The target is a PemK-like protein.

Target sequence: MTAFEELERGEIVWASDPLSEKGRPMLVLGAPRFPTHGVQLITVLISTKPYHEAALTLRDGDYEGDPLGERSHVLPWSLATLNSAADVDRFLTSLVDDRTEDVVNQVIDYISS

Starting minibinder: GIDYEDLSDEEIQEIRFEWFLKLKKLFKENGYAKIKDDEEDEQKAFALLDMLATDDKKEKEKFYNNYKEAGKDESDKKYFDKDFLDLLESVIN

Predicted complex (target, then binder):
Amino acid sequence: MTAFEELERGEIVWASDPLSEKGRPMLVLGAPRFPTHGVQLITVLISTKPYHEAALTLRDGDYEGDPLGERSHVLPWSLATLNSAADVDRFLTSLVDDRTEDVVNQVIDYISS
Amino acid sequence: GIDYEDLSDEEIQEIRFEWFLKLKKLFKENGYAKIKDDEEDEQKAFALLDMLATDDKKEKEKFYNNYKEAGKDESDKKYFDKDFLDLLESVIN
Repeated sequence: MTAFEELERGEIVWASDPLSEKGRPMLVLGAPRFPTHGVQLITVLISTKPYHEAALTLRDGDYEGDPLGERSHVLPWSLATLNSAADVDRFLTSLVDDRTEDVVNQVIDYISS
Repeated sequence: GIDYEDLSDEEIQEIRFEWFLKLKKLFKENGYAKIKDDEEDEQKAFALLDMLATDDKKEKEKFYNNYKEAGKDESDKKYFDKDFLDLLESVIN
């Protein structure tokens, strides 16, 4: 069982997208480490369309568990904040630590450039 | 593998891309580059992301007040930055 407080960076969950009221896969980037942020979980969206050249295409070897069944891209500009455990429906799989680090670095590169 | 139906669309991705550009501008203007090199800056980036991703002014005020109260707690005080608190206030509206 994955509770909201037990989600860690690198985990992929099915969660409700606040902007569209639709579920989709999301990669967890930040768990609450700082109790004054309220109930927050920072994620990036995963999609079968890359949309921009900055998308990170996932390969089977990038997953710690079962791969997603569709060719999938992590969208490092497509950030979402989940405000409650109700937004997260279920755990799907995880990325290996090295690939998770690639995503974080891409987000940082975007912010820093 | 794990199957899923892709529900993303281009309009939502453009909205999120514009939020990301706004975040980038705010960080550059306030000197919070190289977030990966400093844990304090990573936490500030995530707080600012929360503020920018939230449409509701009352939720933005809640996040601002949570950060403001963190500056009074000894265990969280190392993350407190008065200039960053002022930045958070500026994005409430």

All structures here are computer models, and the effects on binding are predicted from them rather than measured.

## Trial 1: G1W

We begin with G1W, and the calculation is indifferent. The binder's first residue only grazes target P67 and G69 as glycine, and as tryptophan it finds no lasting partner. The starting design remains our reference, the best so far.

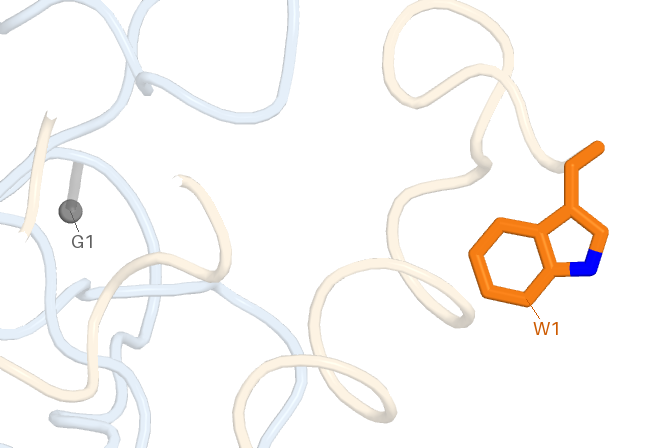
G1W, with the old residue gray and the new one orange; target residues, blue in these close-ups, are too distant to appear here. Here and below, any dashes link polar atoms that lie close in one sampled model; a bond that most other predictions lack is treated as absent in the text.

## Trial 2: G1Q/D9N

With G1Q/D9N, predicted affinity is about the same. The glutamine rests against target G69, while the asparagine, like the aspartate before it, only brushes target Y51. Neither mutation is kept.

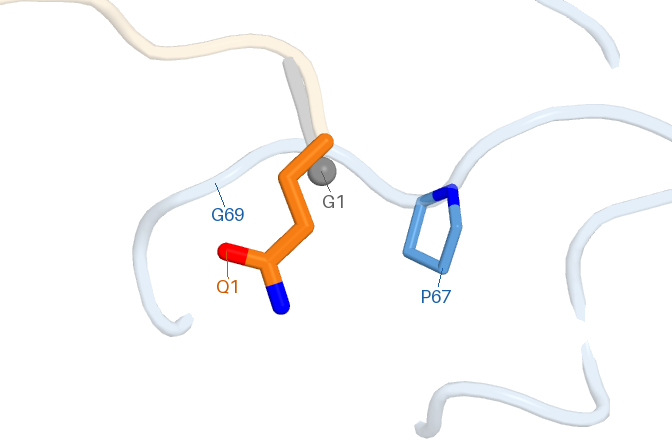
G1Q beside target P67 and G69.

## Trial 3: F17K

F17K is disfavored by the calculation. In the binder's first helix, F17 lies against target H52 and W77; with lysine there, the model cannot settle on a reliable arrangement. A flexible, charged side chain is probably a poor match for those rings, and F17 stays.

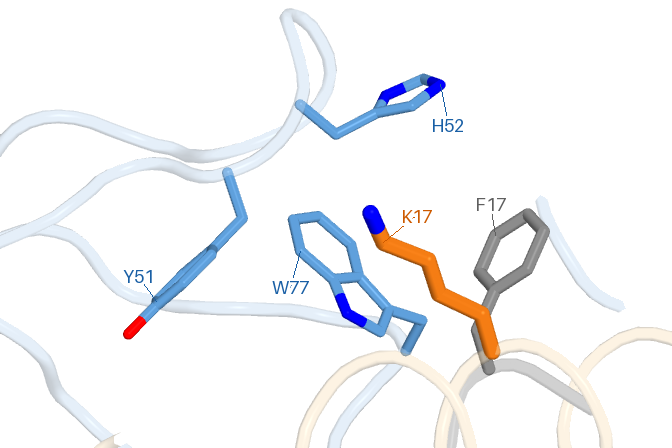
F17K with target Y51, H52 and W77.

## Trial 4: Y79W

Y79W makes no appreciable difference to the prediction. This binder loop tyrosine meets target F34, and tryptophan spreads onto R33 and P35 as well. The wider contact brings no evident benefit, so the reference holds.

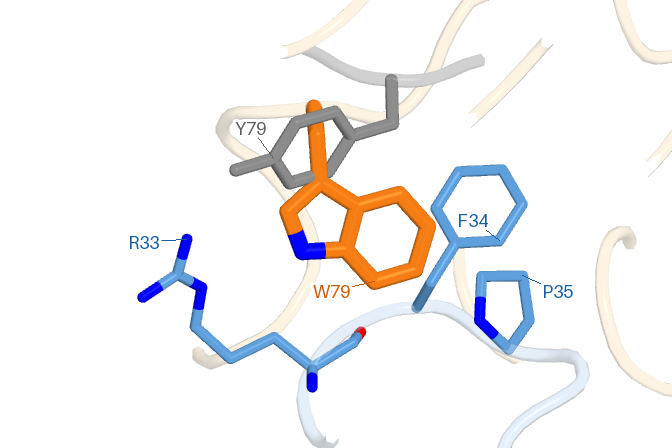
Y79W next to target R33, F34 and P35.

## Trial 5: Y4L/A47H

Y4L/A47H comes out level in the calculation. Binder Y4 gives up a broad patch, including target W14 and a hydrogen bond to S72, and leucine meets target L19 as the binder shifts. In the second helix, the new histidine reaches target F34 and I42. Gains and losses may cancel, and we keep neither mutation.

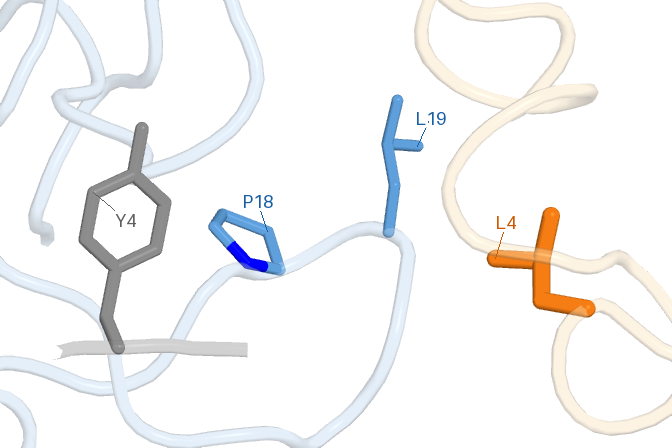
Y4L near target P18 and L19.

## Trial 6: D38R

D38R gives a predicted gain. The aspartate, in the binder's second helix, has no stable partner, whereas arginine hydrogen-bonds to target N105 and lies against I108. Its length likely helps, offering both a polar tip and a hydrocarbon stem. Contacts at the binder's N-terminus also rearrange, but they do so in neutral trials too. D38R enters the reference.

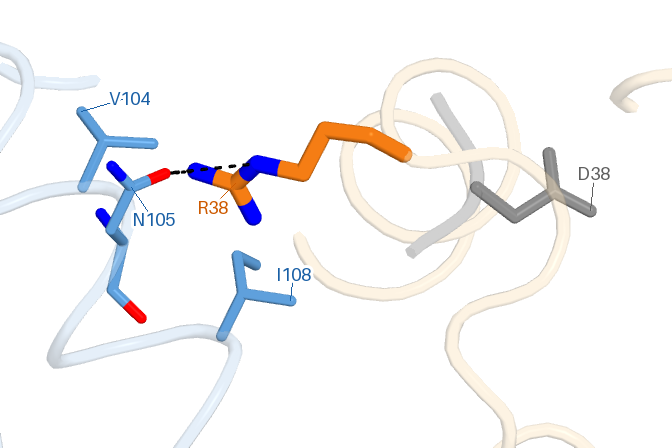
D38R with target V104, N105 and I108.

## Trial 7: D9W/Q13S/K24T

For D9W/Q13S/K24T, the prediction is essentially unchanged. Tryptophan trades salt bridges with target K22 and R24 for contact with Y51. Serine keeps the hydrogen bond to target W77 but not to S78, and threonine loses the one to S113. The binder shifts and its N-terminus finds other partners, which may compensate. The reference stands.

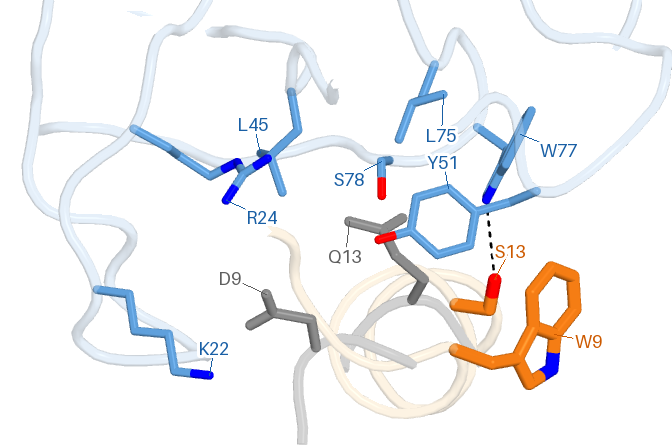
Q13S and D9W among target K22, R24, Y51, W77 and S78.

## Trial 8: A33S

A33S leaves the modelled interface about as good as before. Both alanine and serine, in this binder loop, merely skim the target's C-terminus around S112, so the hydroxyl seems to have little to do. We retain alanine.

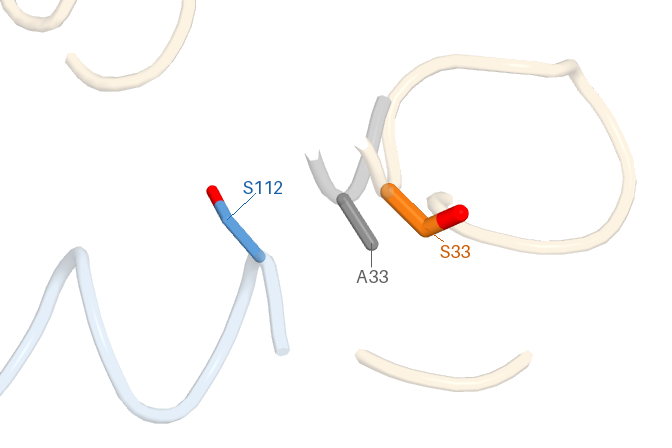
A33S beside target S112.

## Trial 9: R16A/F27Y

R16A/F27Y produces a large predicted loss. In the reference, binder R16 forms a salt bridge with target D17, hydrogen-bonds to the L79 backbone and lies along L19, L45 and S78. Binder F27 touches target I111. The variant cannot be placed with confidence. Removing so connected an arginine is a plausible cause, but the added hydroxyl near a nonpolar residue could also matter. Both mutations are dropped.

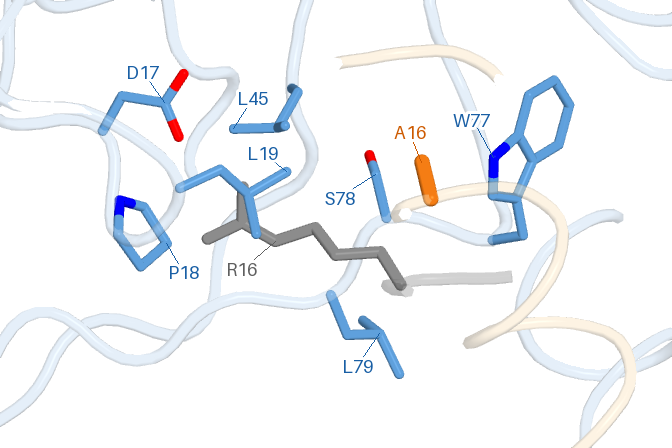
R16A with surrounding target residues, including D17, L19, L45, S78 and L79.

## Trial 10: R16Y/F17L

The calculation has no preference between R16Y/F17L and the reference. Tyrosine hydrogen-bonds to target D17 and covers much of the surface that arginine does. Leucine still meets target H52 and W77, which suggests, given the lysine result, that binder position 17 needs nonpolar character more than a ring. The reference is unchanged.

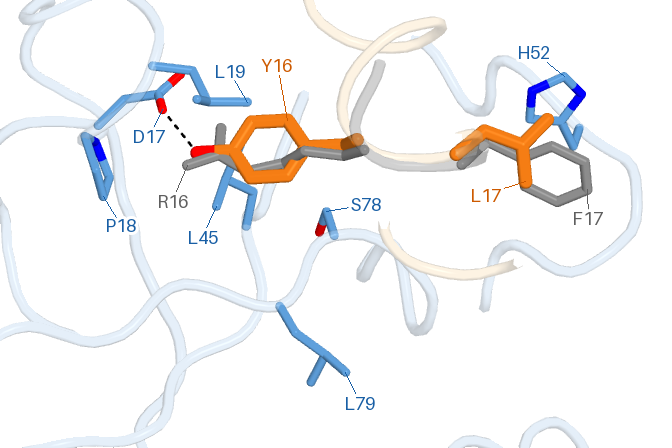
R16Y and F17L facing target residues that include D17, L19, L45 and H52.

## Trial 11: R16Y

R16Y alone is also neutral in the prediction. A hydrogen bond replaces the salt bridge to target D17, and contacts with L19, L45 and S78 persist. We can infer that a large side chain with a polar tip serves here, even without a charge. Arginine stays.

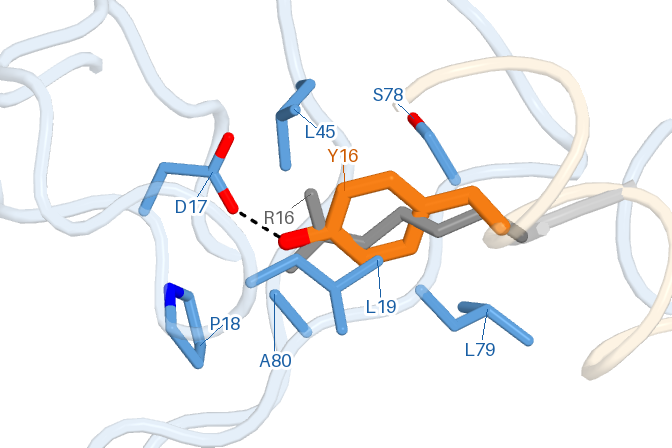
R16Y against target D17, L19, L45, S78 and their neighbors.

## Trial 12: F63R

With F63R, the modelled interface improves. This residue in the binder's third helix moves its contact from target Q40 to T81, and binder Q43 picks up target F34. Arginine may suit these polar surroundings better than phenylalanine, though the contacts offer no clear explanation. We carry F63R forward.

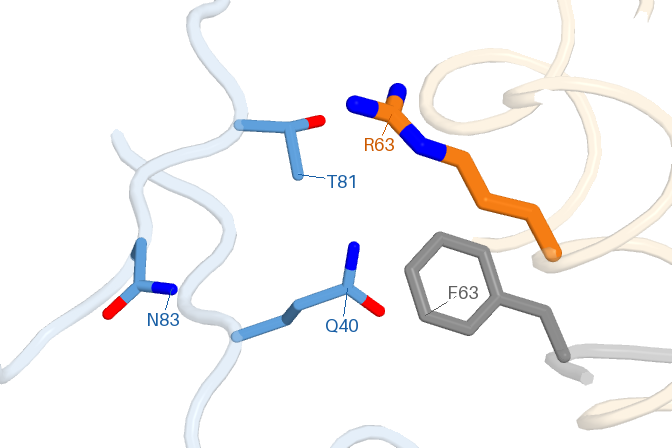
F63R near target Q40, T81 and N83.

## Trial 13: N66Y/D76Y

N66Y/D76Y is strongly favored by the calculation. Both original side chains hardly reach the target. Now Y66, in the binder's third helix, lies against target T36, V39 and Q40. Y76, in a binder loop, covers target R33, F34 and P35 and hydrogen-bonds to the R33 backbone. The rings appear to fill space along this target loop that the shorter residues leave open. Both join the reference.

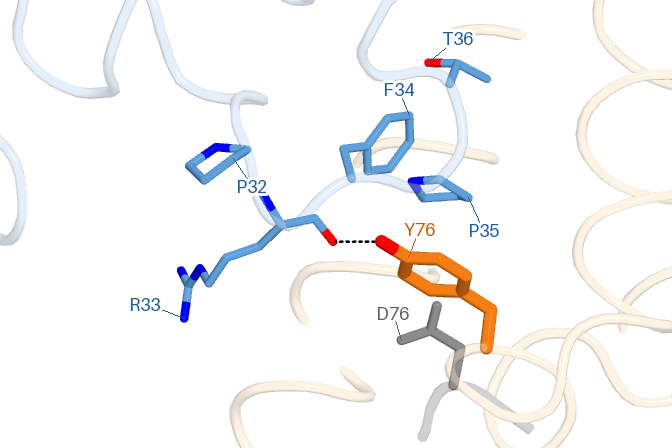
D76Y along the target loop from P32 to T36.

## Trial 14: L23G

After L23G, predicted affinity holds steady. This first-helix position loses most of its contact with target I111, but binder A45 now meets that residue, and binder R38 gains a salt bridge to target D109. These may offset the missing side chain. The reference keeps leucine.

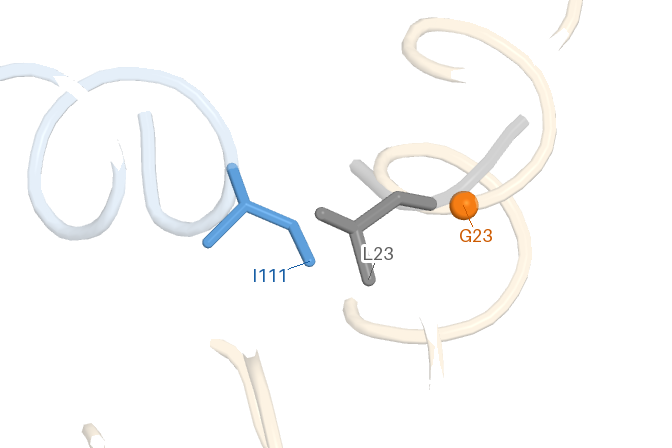
L23G opposite target I111.

## Trial 15: Y66N

With the reversion Y66N, the modelled interface deteriorates sharply. Asparagine still touches target T36 but no longer V39 or Q40, and binder Y67 loses its own contact with target T36. This single mutation shows that Y66 matters in this background, probably through its broad packing surface, though it does not tell us what Y76 contributes. Y66 stays.

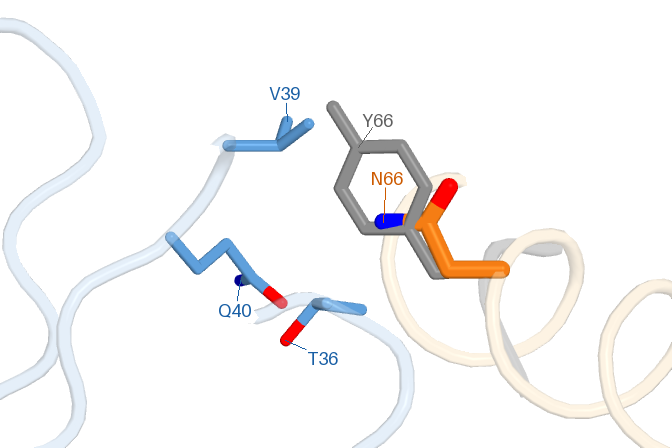
Y66N with target T36, V39 and Q40.

## Trial 16: F17L/L23G/D41K

Predicted affinity is higher with F17L/L23G/D41K. Leucine keeps target W77 and exchanges H52 for Y110, while glycine again largely lets go of target I111. In the second helix, lysine preserves the aspartate's contact with target I108 and adds a hydrogen bond to S112. That bond is a tempting explanation, since the other two mutations appear in neutral trials, but D41K is not tested alone. All three are carried forward.

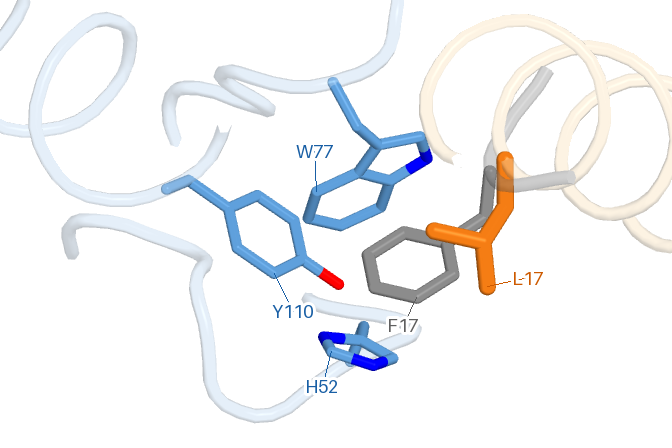
F17L among target H52, W77 and Y110.

## Trial 17: Q13I/G23W

Q13I/G23W is heavily disfavored by the calculation. Isoleucine still touches target Y51, but loses L75 and the hydrogen bonds to W77 and S78. Tryptophan reaches target L79, V107 and I111, while binder L17 loses target Y110. The cost could come from the missing hydrogen bonds, from crowding by the large ring, or from both. We keep neither mutation.

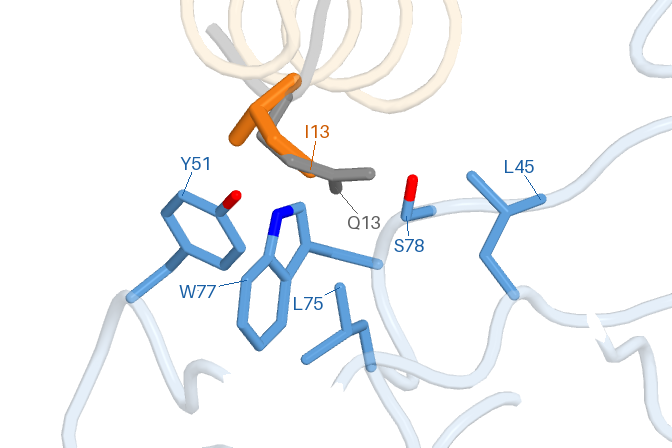
Q13I with target L45, Y51, L75, W77 and S78.

## What the target wants

The best design overall carries F17L/L23G/D38R/D41K/F63R/N66Y/D76Y. Its interface is modelled with confidence and represents a large predicted gain over the start.

Final sequence: GIDYEDLSDEEIQEIRLEWFLKGKKLFKENGYAKIKDREEKEQKAFALLDMLATDDKKEKEKRYNYYKEAGKDESYKKYFDKDFLDLLESVIN

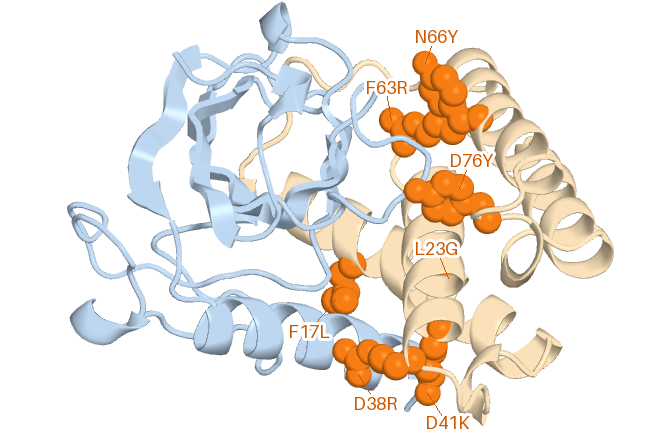
The final complex, with the target pale blue, the binder pale orange and the side chains that differ from the start as orange spheres.

Along the binder's first helix, the predictions favor a mix of polar and nonpolar side chains. Position 16 suits arginine or tyrosine, reaching target D17 across L19 and L45. Position 17 suits phenylalanine or leucine against target W77, and position 13 appears to prefer a hydrogen-bonding residue. Binder F20, F46 and L49, untested here, supply nonpolar contact with the target surface around L79, V107 and I111.

In the second helix, the calculation favors long side chains with polar tips facing the target's C-terminal helix: arginine at 38 and, less certainly, lysine at 41. Farther along, it favors arginine at 63 and tyrosines at 66 and 76 over the target's R33 to Q40 loop, with the firmest evidence for Y66.

The predictions argue against lysine at binder position 17, asparagine at 66, and the pairs R16A/F27Y and Q13I/G23W. The mutations tried near the binder's N-terminus and at 33 and 79 make little computed difference, so extra contact alone is no guarantee of a predicted gain.